User: The target is the DUF4279 domain-containing protein from Fictibacillus phosphorivorans.

Target sequence: MNETQVKVYFSLFGDDFPINVVTRRLEITPTESYKKGDSISTNSSLHRKETSWDYGTDYQNSLDVNEQLQQVMDQLRDKCSIINELQAEFGLASKIYIVIRMVNEQAPALYLEKDILTFVSNIGAEIEVDFV

Starting nanobody, numbered sequentially: QVQLQESGGGLVQPGGSLRLSCAASGRTDGLDRSSWFRQAPGKEREFVATASVSGDRTFYADSVQGRFTVSRDNAKNTVYLQMNSLKPEDTAVYYCAILDLIEGDFVPLYWGQGTQVTVSS

Co-folded model of the target and the binder:
Amino acid sequence: MNETQVKVYFSLFGDDFPINVVTRRLEITPTESYKKGDSISTNSSLHRKETSWDYGTDYQNSLDVNEQLQQVMDQLRDKCSIINELQAEFGLASKIYIVIRMVNEQAPALYLEKDILTFVSNIGAEIEVDFV
Amino acid sequence: QVQLQESGGGLVQPGGSLRLSCAASGRTDGLDRSSWFRQAPGKEREFVATASVSGDRTFYADSVQGRFTVSRDNAKNTVYLQMNSLKPEDTAVYYCAILDLIEGDFVPLYWGQGTQVTVSS
Repeated sequence: MNETQVKVYFSLFGDDFPINVVTRRLEITPTESYKKGDSISTNSSLHRKETSWDYGTDYQNSLDVNEQLQQVMDQLRDKCSIINELQAEFGLASKIYIVIRMVNEQAPALYLEKDILTFVSNIGAEIEVDFV
Repeated sequence: QVQLQESGGGLVQPGGSLRLSCAASGRTDGLDRSSWFRQAPGKEREFVATASVSGDRTFYADSVQGRFTVSRDNAKNTVYLQMNSLKPEDTAVYYCAILDLIEGDFVPLYWGQGTQVTVSS
């Protein structure tokens, strides 16, 4: 790879909850989901610690994390009420992950616009930035 | 599925150098962070060094900073640990690992079998 890449995804997670119910209520097909106890890999003794419903991008060439953040927000910005209902009903937490593969010391612009901050605050989510 | 094979360990005098290699097989895409750990007898396995997916960024435990250098050759799916100015306290079995970002944590998903490094006069 010769360019910096960014992946962004939103995660609703908790102990044990019906992933299919979350999908139907949000009217969004998750890009990845798994249940607590699922094996992480066929060759690993590691198991998922939580059940999770994730919606996000793949890695994309990017020097601006908002390019990926907005792709996620396009589906989620109008869902705060539903997300809050699901979190209360099933005891879920929420987080946005920004994952950066930095190449040639070219860091992407990393800033959070008001619409992102308002969305995160409205649902009580955390934001995590990871360099891989 | 990934298999990791370490090589390059051995016996060396204090102040000497060794270069460890970790060859990965079975991985064709979706690069992950590659790290070196070590375990001395009677101690827990400890972090030594890591290289980012591209190899552009490296991080080191304080105890090896300035003496060890981690690097990668992605064309060969191989990670290296150059160990200089070796001390008896560096004596350990050295393991390479591929870490993946799982639920917000870097988790060692695959481990090698280890290679022994002994620093002794």

All structures and effects here are computed, not measured by experiment.

Is the G104Y variant predicted to lose or gain affinity relative to the starting design?

Model: It is predicted to lose affinity. Gly104, in the binder's CDR3, only grazes the target's Tyr97 and Glu128, and tyrosine leaves no reliable binding pose. The loop may need glycine's flexibility or lack room for a ring.

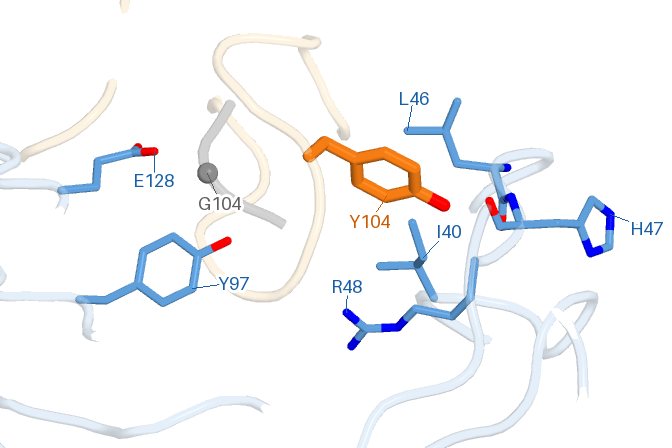
G104Y overlaid on the earlier pose near target Tyr97 and Glu128, with the old side chain gray, the new one orange and target residues blue. These views use one predicted model apiece and draw its polar contacts as dashes; the description keeps to bonds found in a majority of the models.

User: What's the binding verdict on E103D?

Model: Indifferent: no real change is predicted. The binder's Glu103 sits near a like charge, the target's Glu50. The shorter aspartate hydrogen-bonds to target Tyr34 instead, but the binder's Gln1 loses its bond to target Asn43, so the changes may cancel.

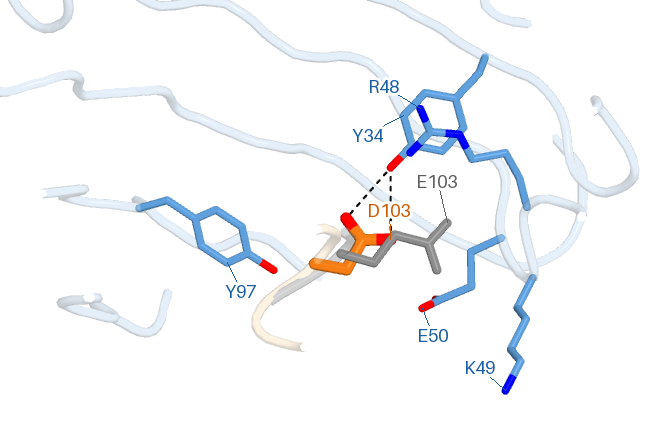
E103D with target Tyr34 and Glu50.

User: Suppose someone swaps in I102G. Is that an upgrade?

Model: No, a predicted downgrade. The binder's Ile102 rests against the target's Ile40, and with glycine no dependable pose emerges. That hydrophobic contact probably helps anchor CDR3.

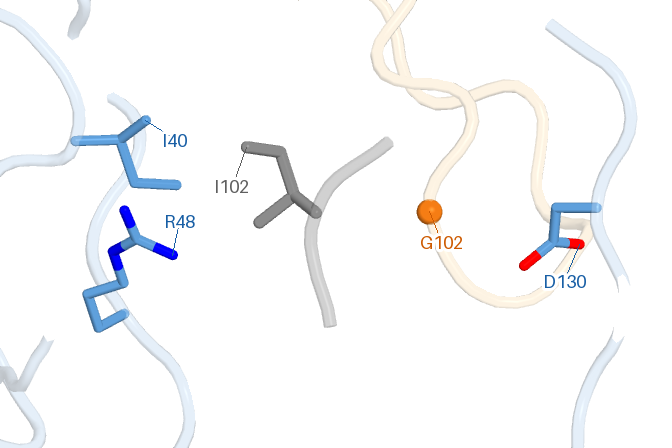
I102G overlaid on the earlier pose beside target Ile40.

User: If the starting design acquires R33S, which way does binding move?

Model: Downward, the prediction says. Arg33 in CDR1 hydrogen-bonds to the backbone of the target's Phe131. Serine is probably too short to reach it, and the variant finds no convincing pose.

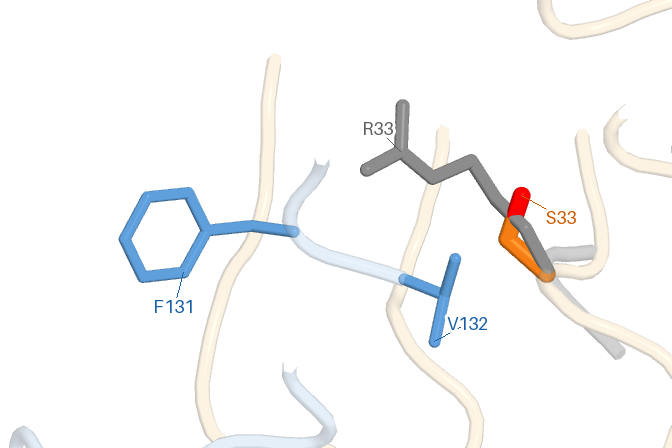
R33S overlaid on the earlier pose near target Phe131 and Val132.

User: True or false: the S52R variant is expected to bind less tightly than the starting design.

Model: True, it is predicted to bind less tightly. Ser52 in CDR2 just brushes the target's Val132, and arginine leaves the pose uncertain. A long, charged side chain may fit poorly beside this hydrophobic end of the target.

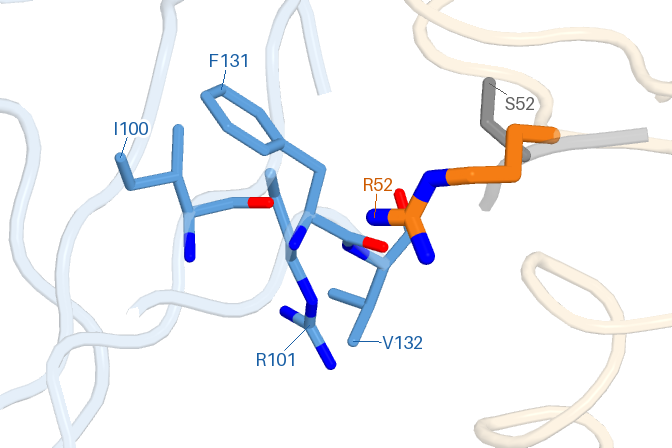
S52R overlaid on the earlier pose near target Phe131 and Val132.

User: Would V53Y hurt how this binder sticks to the target?

Model: No, it is predicted to help, and this variant becomes the current lead. Val53 in CDR2 touches the target's Met1, Arg101 and Val132, whereas tyrosine lies against Arg101 and Val103. Its broad ring plausibly covers their nonpolar parts better.

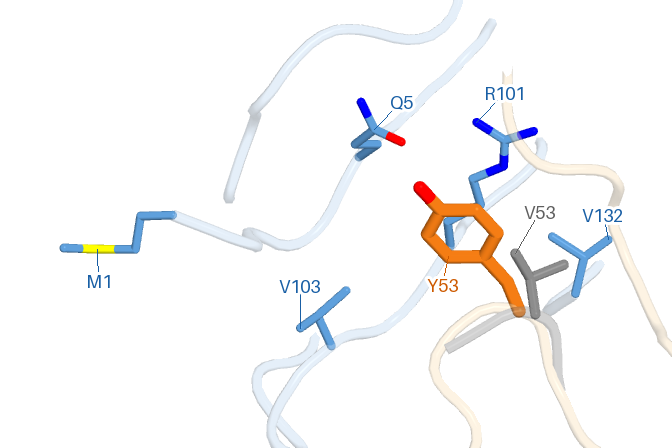
V53Y with target Met1, Arg101, Val103 and Val132.

User: Does Y53D lose or gain affinity relative to the current lead?

Model: It loses predicted affinity, so tyrosine stays. Aspartate removes the ring lying against the target's Arg101 and Val103, and no reliable pose remains. Even beside an arginine, a negative charge apparently cannot replace that packing.

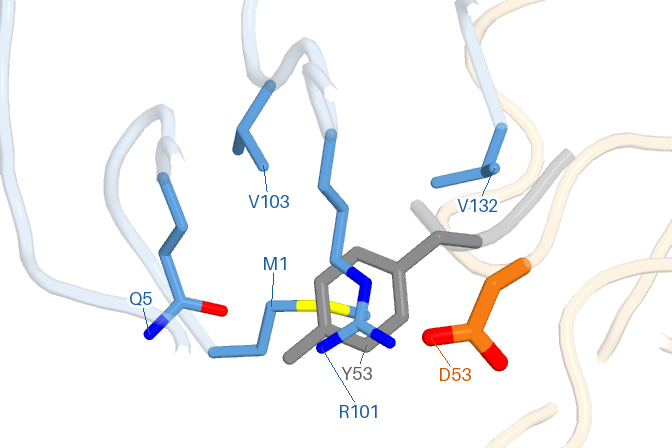
Y53D with target Arg101 and Val103.

User: What's the verdict on S52L?

Model: Favorable: stronger binding is predicted, and the mutation carries forward. Where serine hardly reaches the target's Val132, leucine nestles against both it and Phe131. Given the arginine result, nonpolar bulk seems to be what suits this spot.

The binder's Tyr53 also gains a backbone-to-backbone hydrogen bond with target Val132, and its Glu103 engages target Arg48 and the Glu50 backbone. In exchange, the binder's Arg57 loses a hydrogen bond to Val132, and its Leu101 leaves target Val99 and Val132.

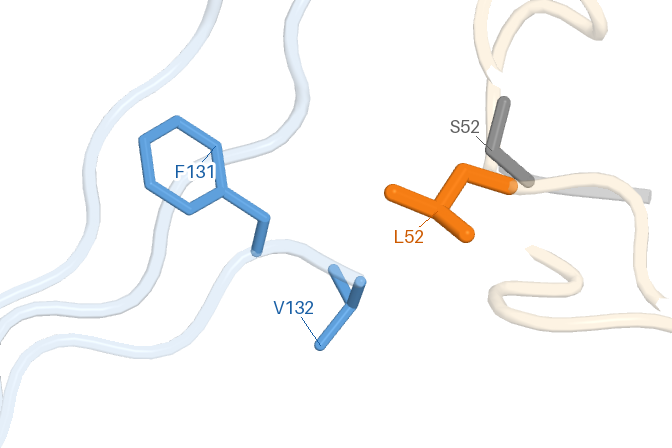
S52L with target Phe131 and Val132.

User: Would swapping in D32E be an upgrade?

Model: No, more of a wash in the prediction, so aspartate stays. Either acid at this CDR1 position forms a salt bridge with the target's Arg101 and contacts Val132. Glutamate adds a hydrogen bond to target Tyr59, and the binder's Tyr53 reaches target Met1, but the binder's Gly30 loses its backbone bond to Arg101, perhaps offsetting those gains.

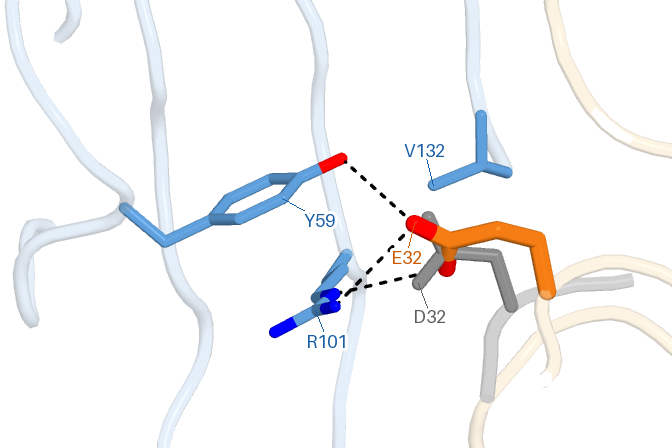
D32E with target Tyr59, Arg101 and Val132.

User: If the current lead acquires D32Y, which direction does binding move?

Model: Sharply downward, by prediction. Tyrosine cannot form the salt bridge with the target's Arg101, and no credible pose is found. Since both acids fare alike, the charge probably matters, though the ring may also crowd the site.

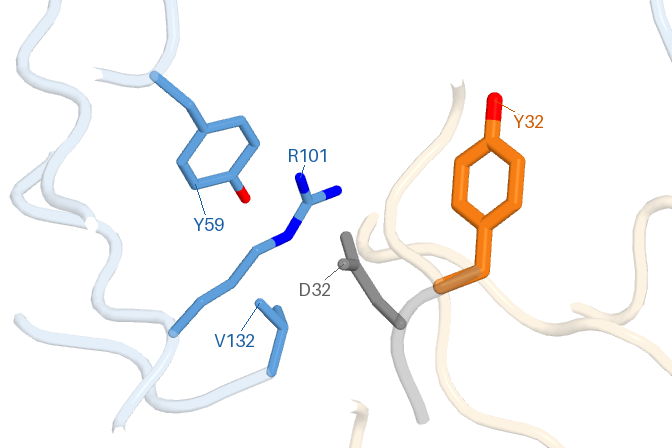
D32Y with target Tyr59, Arg101 and Val132.

User: True or false: the R57L variant binds less tightly than the current lead.

Model: False; it is predicted to bind much more tightly and takes over as the lead. Arg57 in CDR2 leans on the target's Met102, while leucine contacts both Met102 and Phe131. That likely extends the hydrophobic patch around the binder's Leu52 without burying a charge. Elsewhere, the binder's Leu101 regains target Val99, while its Leu109 slips off target Ile40.

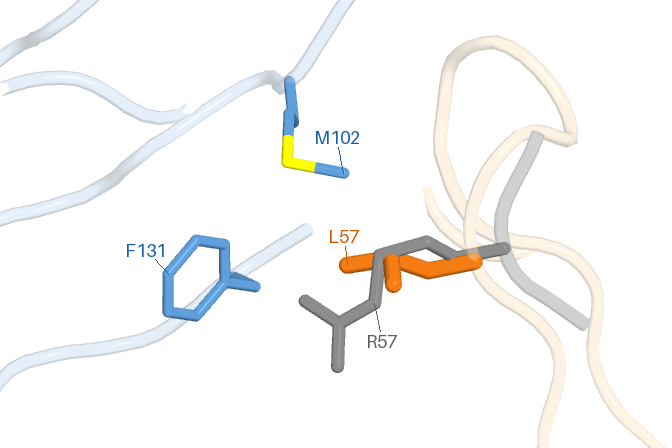
R57L with target Met102 and Phe131.

User: Would Y110H hurt how the binder sticks?

Model: Yes, it's predicted to hurt badly. The binder's Tyr110 has no consistent target contact in the current lead, and histidine only skims target Ser41, so local contacts don't explain the drop. The binder's Gly30, Leu101 and Val107 lose contacts with target Arg101, Val99 and Leu46, respectively, hinting that tyrosine supports CDR3's shape.

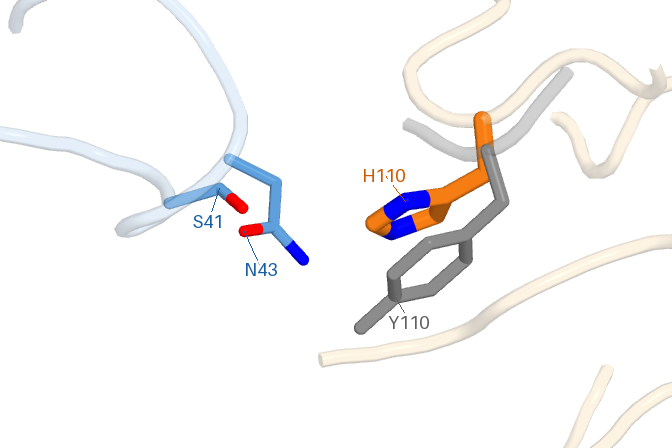
Y110H with target Ser41 and Asn43.

User: Does L109I lose or gain affinity relative to the current lead?

Model: It gains predicted affinity and is kept. Leu109 in CDR3 makes only glancing contact with the target's Ile40 and Leu46. Isoleucine sits against target Thr42, and its backbone hydrogen-bonds to target Asn43, while the binder's Tyr110 gains a bond to the Thr42 backbone.

Branching closer to the backbone may position this stretch better. That seems to outweigh the contacts lost between binder Gln1 and target Thr42, and between binder Val107 and target Leu46.

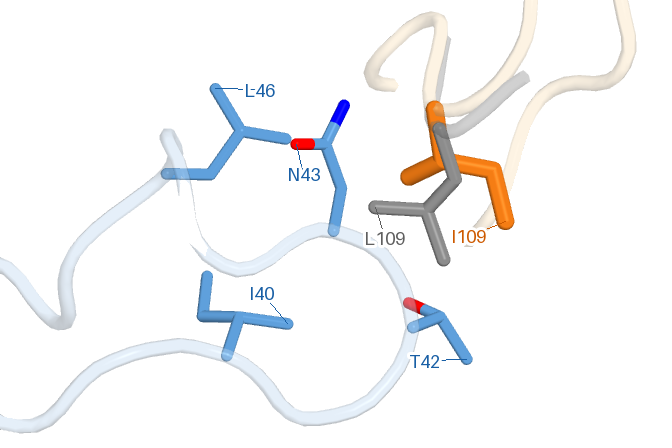
L109I with target Ile40, Thr42, Asn43 and Leu46.

User: What's the binding verdict on Y53F?

Model: Unfavorable: much weaker binding is predicted. Phenylalanine keeps the contacts with the target's Arg101 and Val103 and the backbone bond to Val132. It loses target Met1, however, and the binder's Ile109 comes away from target Thr42. Tyrosine's hydroxyl appears to matter, but these contacts don't fully explain so large a drop.

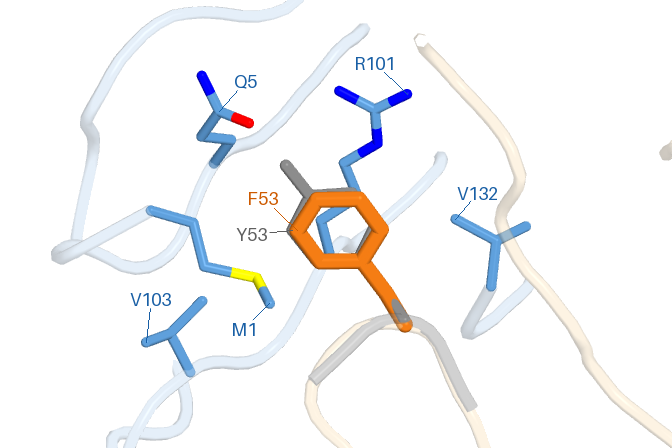
Y53F with target Met1, Arg101, Val103 and Val132.

User: Suppose someone swaps in Y110E. Is that an upgrade?

Model: No, a large predicted downgrade. The binder's Tyr110 now rests on the target's Thr42 and hydrogen-bonds to its backbone, and glutamate leaves no trustworthy pose. Histidine also fares poorly here, suggesting that tyrosine's large ring matters, perhaps as much for the loop's shape as for direct contact.

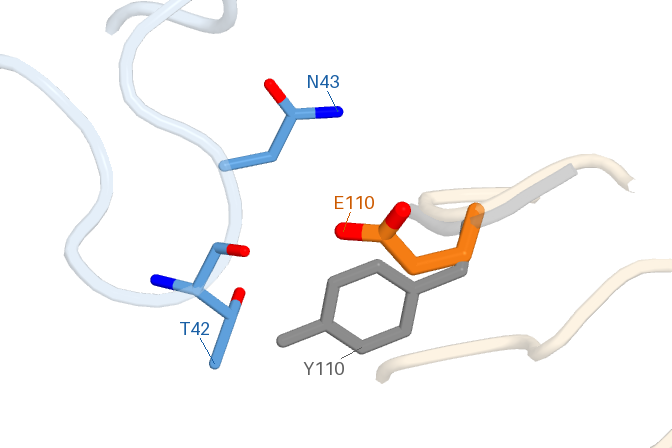
Y110E overlaid on the earlier pose near target Thr42 and Asn43.

User: Which design comes out best, and what does this target want from a binder?

Model: The best carries S52L, V53Y, R57L and L109I, and is predicted to bind far better than the start, with a confidently modelled interface.

Its sequence: QVQLQESGGGLVQPGGSLRLSCAASGRTDGLDRSSWFRQAPGKEREFVATALYSGDLTFYADSVQGRFTVSRDNAKNTVYLQMNSLKPEDTAVYYCAILDLIEGDFVPIYWGQGTQVTVSS

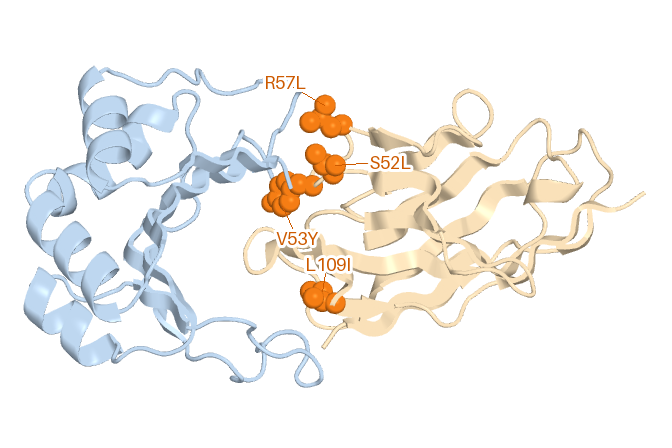
The final complex, with the target pale blue, the binder pale orange and the side chains that differ from the start as orange spheres.

In CDR2, the predictions favor leucines at 52 and 57, covering the target's Met102, Phe131 and Val132, and specifically tyrosine at 53, against the target's Arg101 and Val103. In CDR1, they favor an acid at 32 to pair with target Arg101, and arginine at 33 to reach the target's Phe131 backbone.

In CDR3, they favor Ile102 against the target's Ile40, glycine at 104, and Ile109 and Tyr110 along the target's Thr42 and Asn43. Binder position 103 accepts either acid.

They argue against arginine at binder positions 52 and 57, tyrosine at 32 or 104, and trimming the side chains at 33 or 102. They also disfavor replacing the binder's Tyr53 or Tyr110, even with another aromatic ring.